Designing an antibody Fv against the relaxase TraI

The target was TraI, a relaxase involved in conjugative DNA transfer in Gammaproteobacteria, and the sequence used may be just one domain. The site was a largely helical surface mixing hydrophobic and charged residues, flanked by strands and a loop.

Target sequence: MQRQQMVNFVKDLPILLTDGDYPDVDHSADGIRVTIQTLRQVANAHGIPAGQLLRGISASDECQFDEGETVLFTAHAKR

Starting Fv: VH: EVQLVQSGRGLVRPGGSLRLSCAASGFTFSSNPMSWVRQGPGMGLEWVSTIFLSPSLTYYVDSVKGRFTISRDNSKDTLFLHMTSLRAEDTAVYYCAKNGVSLGLLNGFDSWGQGTLVTVSS VL: DIVMTQSPSTLSASVGDRVTITCRASQSIGNYLAWYQQKPGKAPKLLMYKADTLQTGVPSRFSGSGSGTEFTLTISSLQTDDFATYYCQKHHYVPLTFGPGTKVEIK

Modelled complex:
């Protein structure tokens, strides 16, 4: 997947995670928190190598890895 | 101010094809998911299709899958719906709509085009 | 697939009445429910989303409640501008399914 395609996919990702097929997604005032295991399921569902998706997420200013367990997608208000 | 200006009405025979357009202004088009919603004569609203920021992420109501193609041209801030194999039940007013987005979530259709009447008739 | 239903299908009311419209989802949709108002010949107008968050510019006489599978839209004191058809919609992810509508008419 080309860099711009991955950037767009990562920006779409919080919306995709509201799909009812991902019940482990945590919605809070801080944003959307999801496990790395759920992100692997999303990658598989879209034919994307999980490592490639995780590298795309790590490159995003809108995401934060927690120490090896979850990713927080932050609110888009005023960055 | 957000504006969605749609193409004019279409009259087409069953089995025919038509392409609708929707020109957007007043917001960053490339950063918003966009949708088509239709309403048959005297009928309720029916979601037809959504395109995400990734132009390959496209979704359709079952009744139009394989016949309709949603697309976007981010360089011209324009949304399209290419309809083929049209049937009488596709007769409707077609609206383009902008999804509201906050906190990384869809928040309903906060802006709508004026509607385009498509009539599929022998 | 999630089916959205509304009740009543038609409602007759007078100016000043308190009006309540119900929307039901066949499966839980959390709080991801939007309400729209539509007048004849016009595009729909978003009233609220996330069940109870009022869209900018919508009068405070409109309010929403509910979560899971059952939701209500309430107009606390009906005005002449409020005679219209109201639609609910599941809005968090595709399919962005609408309910069948509730028409609010003059009694």
């Amino acid at each position: 997947m080309q860099r711009q395609q991955m950037v767009n996919f990562v920006k779409d990702l919080p919306i995709l995670l509201t799909d009812g097929d991902y019940p482990d997604v945590d919605h809070s005032a801080d944003g959307i928190r999801v496990t790395i295991q759920t992100l692997r399921q999303v990658a598989n569902a879209h034919g994307i190598p999980a490592g490639q998706l995780l590298r795309g997420i790590s490159a995003s200013d809108e995401c934060q890895f927690d120490e090896g367990e979850t990713v927080l997608f932050t609110a888009h208000a005023k960055r | 101010e957000v504006q969605l200006v749609q193409s004019g009405r279409g009259l087409v025979r069953p089995g025919g094809s038509l392409r609708l357009s929707c020109a957007a202004s007043g917001f960053t088009f490339s950063s918003n998911p966009m949708s088509w919603v239709r309403q048959g004569p005297g009928m309720g609203l029916e979601w037809v299709s959504t395109i995400f920021l990734s132009p390959s992420l496209t979704y359709y109501v079952d009744s139009v899958k394989g016949r309709f193609t949603i697309s976007r041209d981010n360089s011209k801030d324009t949304l399209f719906l290419h309809m083929t194999s049209l049937r009488a039940e596709d007769t409707a007013v077609y609206y383009c709509a902008k999804n509201g987005v906050s906190l990384g979530l869809l928040n309903g259709f906060d802006s709508w085009g004026q509607g385009t009447l498509v009539t599929v008739s022998s | 697939d999630i089916v959205m239903t509304q009740s009543p299908s038609t409602l007759s009311a007078s100016v000043g009445d308190r009006v309540t419209i119900t929307c039901r989802a066949s499966q839980s949709i959390g709080n991801y429910l939007a309400w729209y108002q539509q007048k004849p010949g016009k595009a729909p107008k978003l009233l609220m989303y996330k069940a109870d968050t009022l869209q900018t510019g919508v009068p405070s006489r409109f309010s929403g409640s509910g979560s899971g599978t059952e939701f209500t839209l309430t107009i606390s004191s009906l005005q002449t501008d409020d005679f219209a058809t109201y639609y609910c919609q599941k809005h968090h992810y595709v399919p962005l399914t609408f309910g069948p509508g509730t028409k609010v008419e003059i009694k």

Numbering runs sequentially along each chain. All structures and outcomes here were computed, and none was tested experimentally.

Initially, heavy CDR-H2 lay against target Phe9, Lys11, Asp12, Ile15 and Leu16, while CDR-H3 reached Ile15, Thr18, Ile32 and Ala75. The light chain met target Ile15, Leu16, Thr18, Asp19 and His27. Each round mutated the incumbent, the best design so far.

1. Adding heavy G104R + light Y93D was predicted to make binding much weaker. The backbone of heavy Gly104 had hydrogen-bonded to target Ile15, and light Tyr93 had rested against target Ile15, Leu16 and Asp19. The variant could not be placed reliably, so neither new charge could be singled out. The starting design stayed.

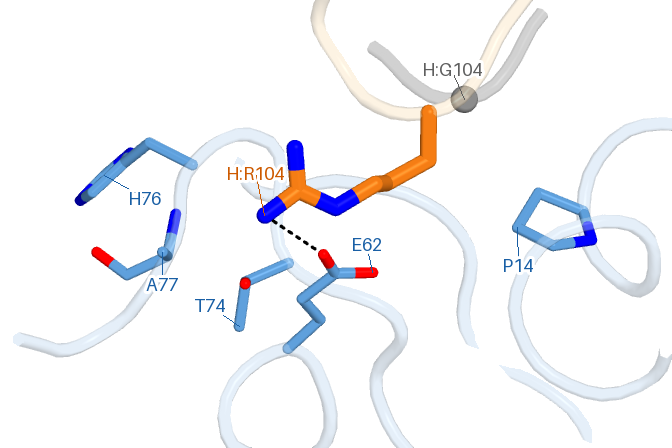
Heavy G104R near target Pro14, Glu62 and Thr74, with the old side chain gray, the new one orange and target residues blue. Only one of the repeated predictions is pictured each time, with dashes for its possible hydrogen bonds; the text goes by what most predictions agree on, which may be fewer bonds.

2. The heavy F52Y + L106G change decreased predicted affinity and was dropped. Heavy Phe52 had lain against target Asp12, Ile15 and Leu16, and heavy Leu106 against Ile15. No dependable pose emerged. Adding a hydroxyl and deleting a leucine side chain may have spoiled the hydrophobic cover over target Ile15.

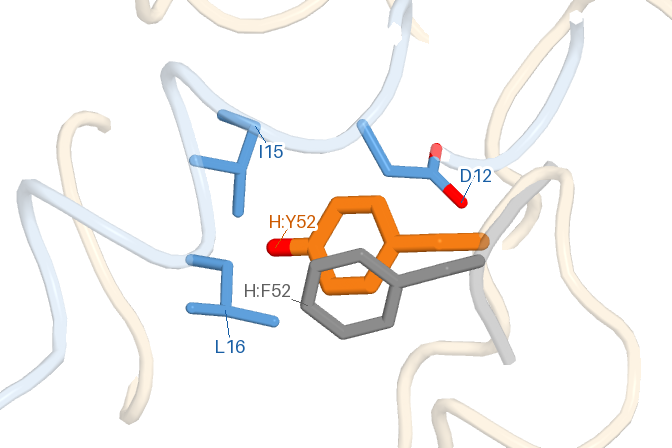
Heavy F52Y beside target Asp12, Ile15 and Leu16.

3. Heavy F52N + L106I made the modelled Fv bind far worse, again with no trustworthy placement, and was discarded. Isoleucine kept heavy position 106 hydrophobic, but asparagine removed the ring at 52. Both rounds suggested that the original pair suited target Ile15, without showing which member mattered more.

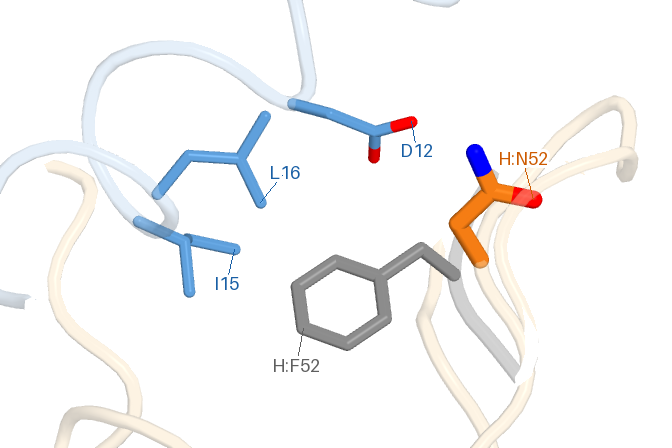
Heavy F52N, laid onto the earlier pose, with target Asp12, Ile15 and Leu16.

4. Heavy G104L + light V94K seemed to help predicted binding, giving a new incumbent. Heavy Leu104 traded glycine's backbone hydrogen bond for packing against target Pro14, Ile32, Phe73, Thr74 and Ala75, a mostly nonpolar patch suited to leucine. Light Val94 had lacked a lasting contact, whereas Lys94 formed a salt bridge and a backbone hydrogen bond with target Asp19. Either could explain the gain.

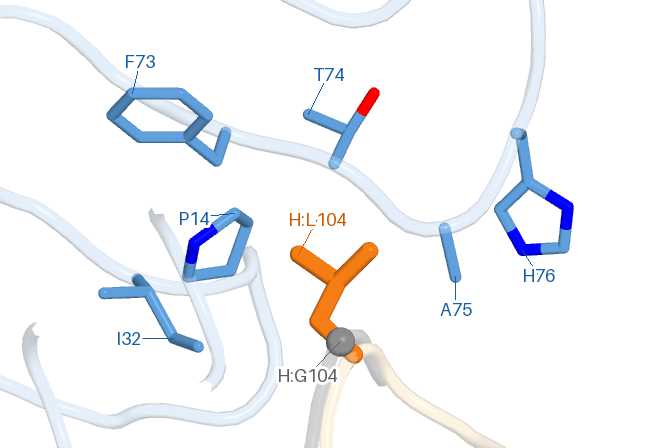
Heavy G104L among target Pro14, Ile32, Phe73, Thr74 and Ala75.

5. When light Y93G + K94P was introduced, the prediction was looser binding. Both CDR-L3 residues had engaged target Asp19, but their replacements only grazed it, and light His92 lost its hydrogen bond to target Thr18. Proline has neither lysine's charge nor a backbone NH, which plausibly contributed. The incumbent held.

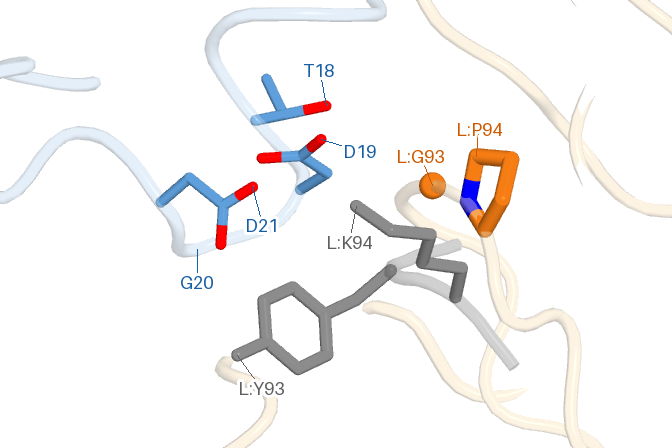
Light Y93G + K94P near target Thr18 and Asp19.

6. Against the incumbent, heavy L104I + light H92E was expected to bind much more weakly and was set aside. Heavy Leu104 had filled the target's nonpolar patch, and light His92 had touched target Ile15 and hydrogen-bonded to Thr18. Without a credible pose, isoleucine's different branching and glutamate's charge both remained suspects.

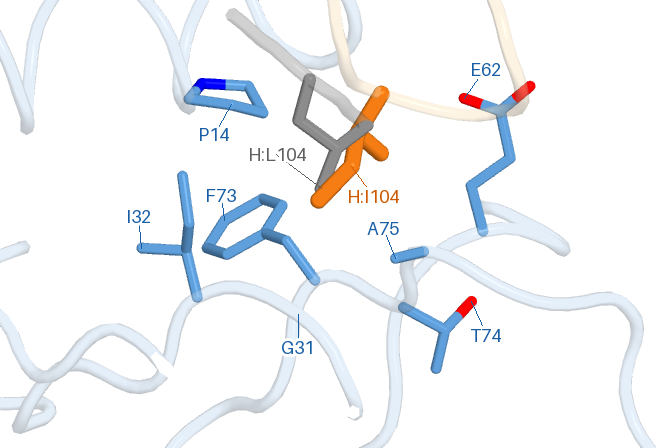
Heavy L104I with target Pro14, Ile32 and Phe73.

7. Adding heavy P33Y + light Y93D was predicted to make binding much tighter, and both were kept. Heavy Pro33 in CDR-H1 had made no stable contact; Tyr33 hydrogen-bonded to target Asp12 and packed against Asp12 and Ile15. Light Asp93 replaced packing on target Asp19 with a backbone hydrogen bond, but brought like charges together. Tyrosine seemed the likelier contributor, though it was not tested alone. Y93D had also appeared in round 1, a reminder that a pair's outcome cannot be assigned to each member.

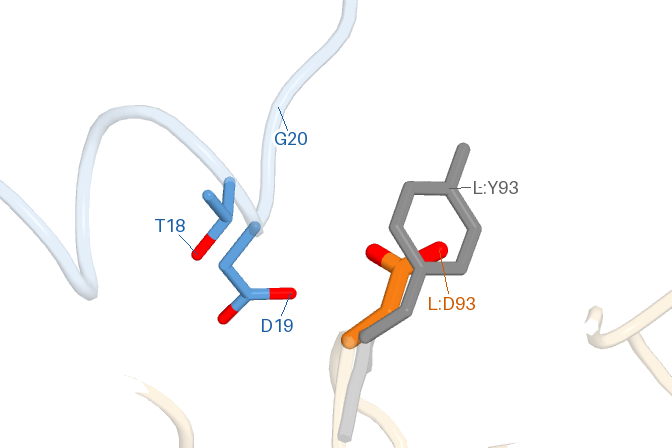
Light Y93D near target Thr18, Asp19 and Gly20.

8. The light G30Y + K94V change sharply decreased predicted affinity and was rejected. Light Tyr30 reached target His27, where glycine had made no steady contact, but Val94 exchanged the salt bridge to target Asp19 for packing on Ile15. The pose moved, and heavy Tyr33 lost its hydrogen bond to target Asp12. The new packing apparently did not cover these losses.

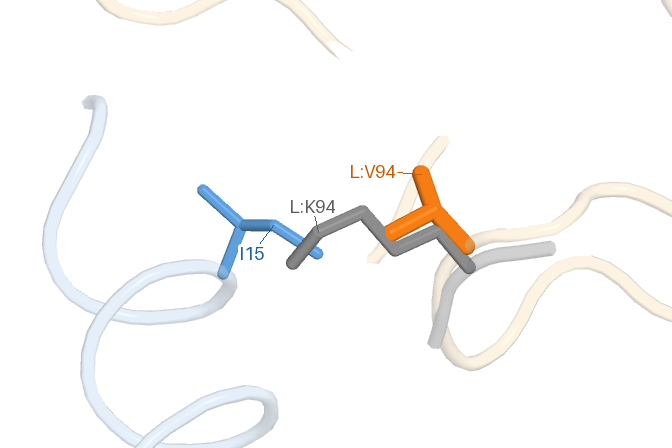
Light K94V beside target Ile15, with the old binder laid onto the new pose.

9. Heavy L53R + light K94E made the modelled Fv bind far worse, leaving the incumbent in place. Heavy Leu53 had packed against target Asn8, Lys11 and Asp12, and light Lys94 had paired with target Asp19. The variant's placement was uncertain, but repulsion was plausible at both sites: arginine near target Lys11 and glutamate near Asp19.

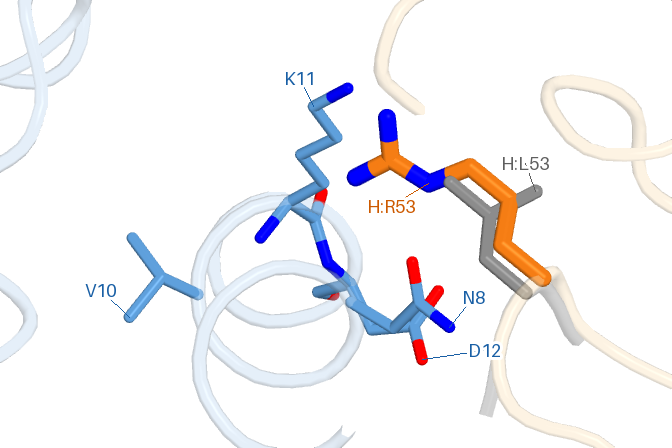
Heavy L53R, laid onto the earlier pose, with target Asn8, Lys11 and Asp12.

10. Heavy S31D + L103N seemed to help predicted binding and was carried forward. Neither position had a persistent contact in the incumbent. Heavy Asp31 now formed a salt bridge with target Lys11, and heavy Asn103 a backbone hydrogen bond with target His27. Both added polar contacts without displacing others.

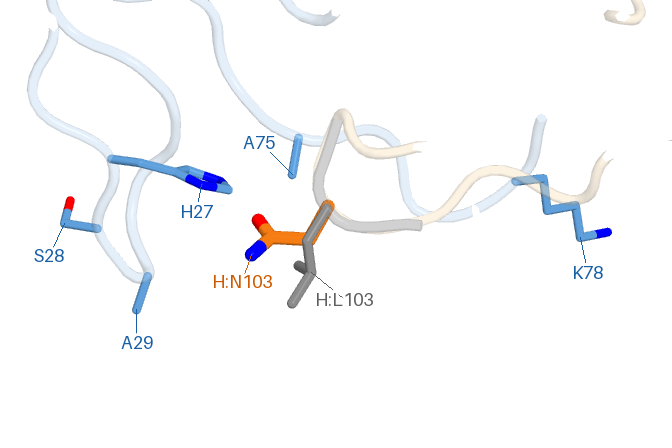
Heavy L103N near target His27, Ser28 and Ala75.

11. With heavy Y33S + S54G introduced, the prediction was much looser binding, so the incumbent stood. Heavy Ser33 kept none of tyrosine's contacts with target Asp12 and Ile15. Heavy Gly54 retained a backbone hydrogen bond to Asp12 but lost serine's bonds to that carboxylate and to the target Phe9 backbone. Removing two hydroxyls around one aspartate was probably costly.

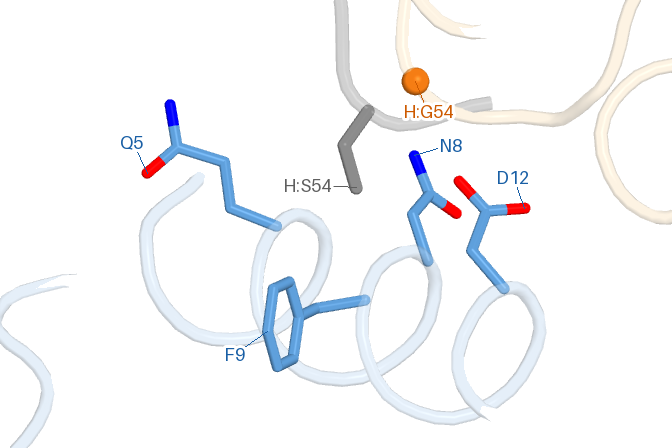
Heavy S54G with target Asn8, Phe9 and Asp12.

12. Compared with the incumbent, heavy L57E + L105R was expected to bind more weakly and was not kept. Heavy Glu57 still touched target Leu16 and hydrogen-bonded to His46, but gave up leucine's packing on Phe9 and Asp12. Heavy Arg105 stayed against target Thr18 and swapped packing on His27 for a hydrogen bond. These bonds apparently did not repay the lost nonpolar contact.

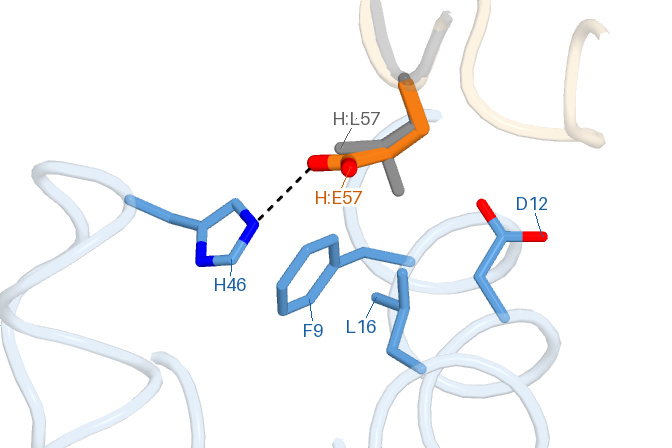
Heavy L57E among target Phe9, Asp12, Leu16 and His46.

13. Adding heavy Y33P + light D93Y was predicted to make binding weaker, and this reversal of round 7 was dropped. Light Tyr93 removed the charge repulsion and packed against target Leu16 and Asp19. Heavy Pro33, however, lost the hold on target Asp12 and only brushed Ile15, again pointing toward heavy Tyr33 as the useful partner.

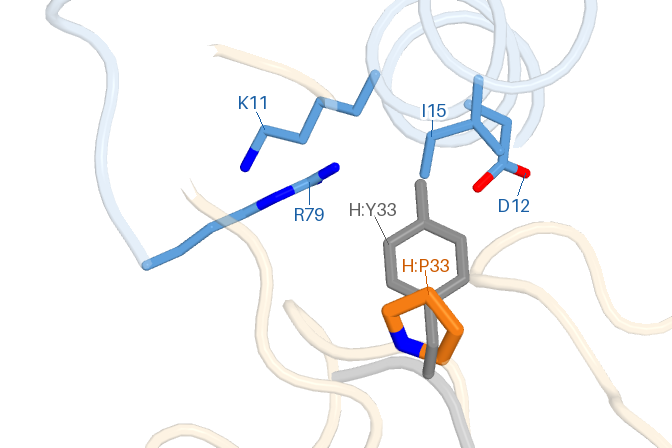
Heavy Y33P near target Lys11, Asp12 and Ile15.

14. The heavy L57R + L104Y change greatly decreased predicted affinity and was discarded. Like glutamate, heavy Arg57 hydrogen-bonded to target His46 while abandoning Phe9 and Asp12. Heavy Tyr104 bonded to the target Thr74 backbone but lost Gly31 and Ala75. The pose shifted, perhaps because the ring was too bulky for leucine's niche.

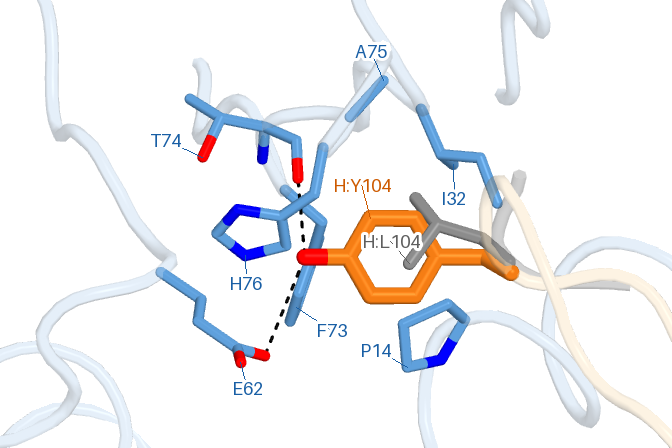
Heavy L104Y among target Pro14, Ile32, Phe73 and Thr74.

15. Heavy L53Y + N103L made the modelled Fv bind far worse, so the incumbent remained. Heavy Tyr53 kept leucine's contacts with target Asn8, Lys11 and Asp12. Heavy Leu103 exchanged the backbone bond to target His27 for packing on Ala75, and heavy Tyr33 stopped packing on target Asp12. These modest changes did not explain so large a drop.

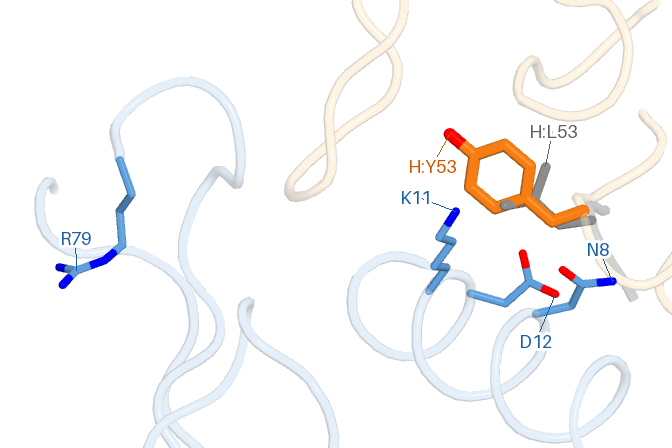
Heavy L53Y with target Asn8, Lys11 and Asp12.

16. Heavy L57I + N107S seemed to help predicted binding, and both were kept. Heavy Ile57 preserved packing on target Phe9 and Leu16 and reached His46 in place of Asp12, consistent with a nonpolar preference here. Heavy position 107 had no steady target contact before or after, though an indirect effect was possible. Heavy Tyr33 also gained a hydrogen bond to the target Lys11 backbone, and heavy Tyr59 one to target Asp19.

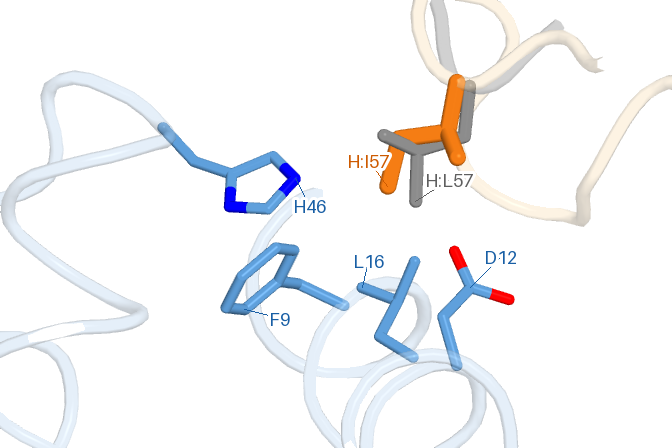
Heavy L57I among target Phe9, Asp12, Leu16 and His46.

The round 16 design was the best overall, with a confidently modelled interface and far better predicted binding than the start. It carried heavy S31D + P33Y + L57I + L103N + G104L + N107S and light Y93D + V94K.

Final Fv: VH: EVQLVQSGRGLVRPGGSLRLSCAASGFTFSDNYMSWVRQGPGMGLEWVSTIFLSPSITYYVDSVKGRFTISRDNSKDTLFLHMTSLRAEDTAVYYCAKNGVSNLLLSGFDSWGQGTLVTVSS VL: DIVMTQSPSTLSASVGDRVTITCRASQSIGNYLAWYQQKPGKAPKLLMYKADTLQTGVPSRFSGSGSGTEFTLTISSLQTDDFATYYCQKHHDKPLTFGPGTKVEIK

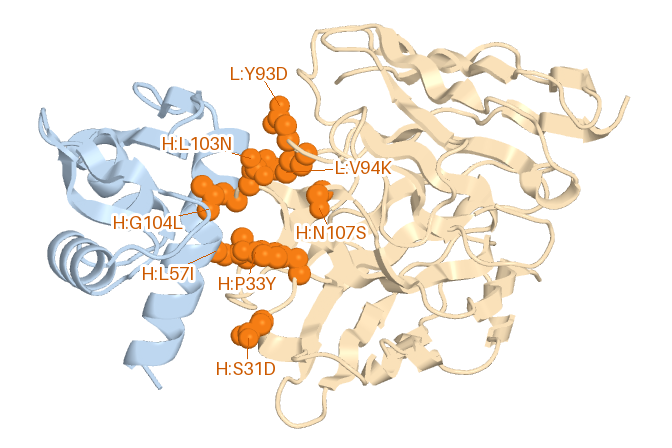
The final complex, with the target pale blue, the binder pale orange and side chains that differ from the start as orange spheres.

Since mutations always came in pairs, individual preferences remained inferences. The predictions favored hydrogen-bond donors around target Asp12, supplied by heavy Tyr33 and Ser54, with heavy Leu53 alongside. They favored hydrophobic cover over target Ile15 from heavy Phe52, Leu105 and Leu106, isoleucine at heavy 57 against target Phe9 and Leu16, and leucine at heavy 104 against target Pro14, Ile32 and Phe73. Polar contacts completed the interface: light His92 with target Thr18, light Tyr32 with His27, and heavy Tyr59 and the light Asp93 backbone with Asp19. Heavy Asp31, heavy Asn103 and light Lys94 arrived in favored designs, although their contacts were not steady in the final model.

The predictions disfavored designs that put charges at heavy 53, 57, 104 or 105, shrank the residues around target Asp12 and Ile15, or replaced light Lys94. An extra hydrogen bond did not rescue designs that gave up hydrophobic packing.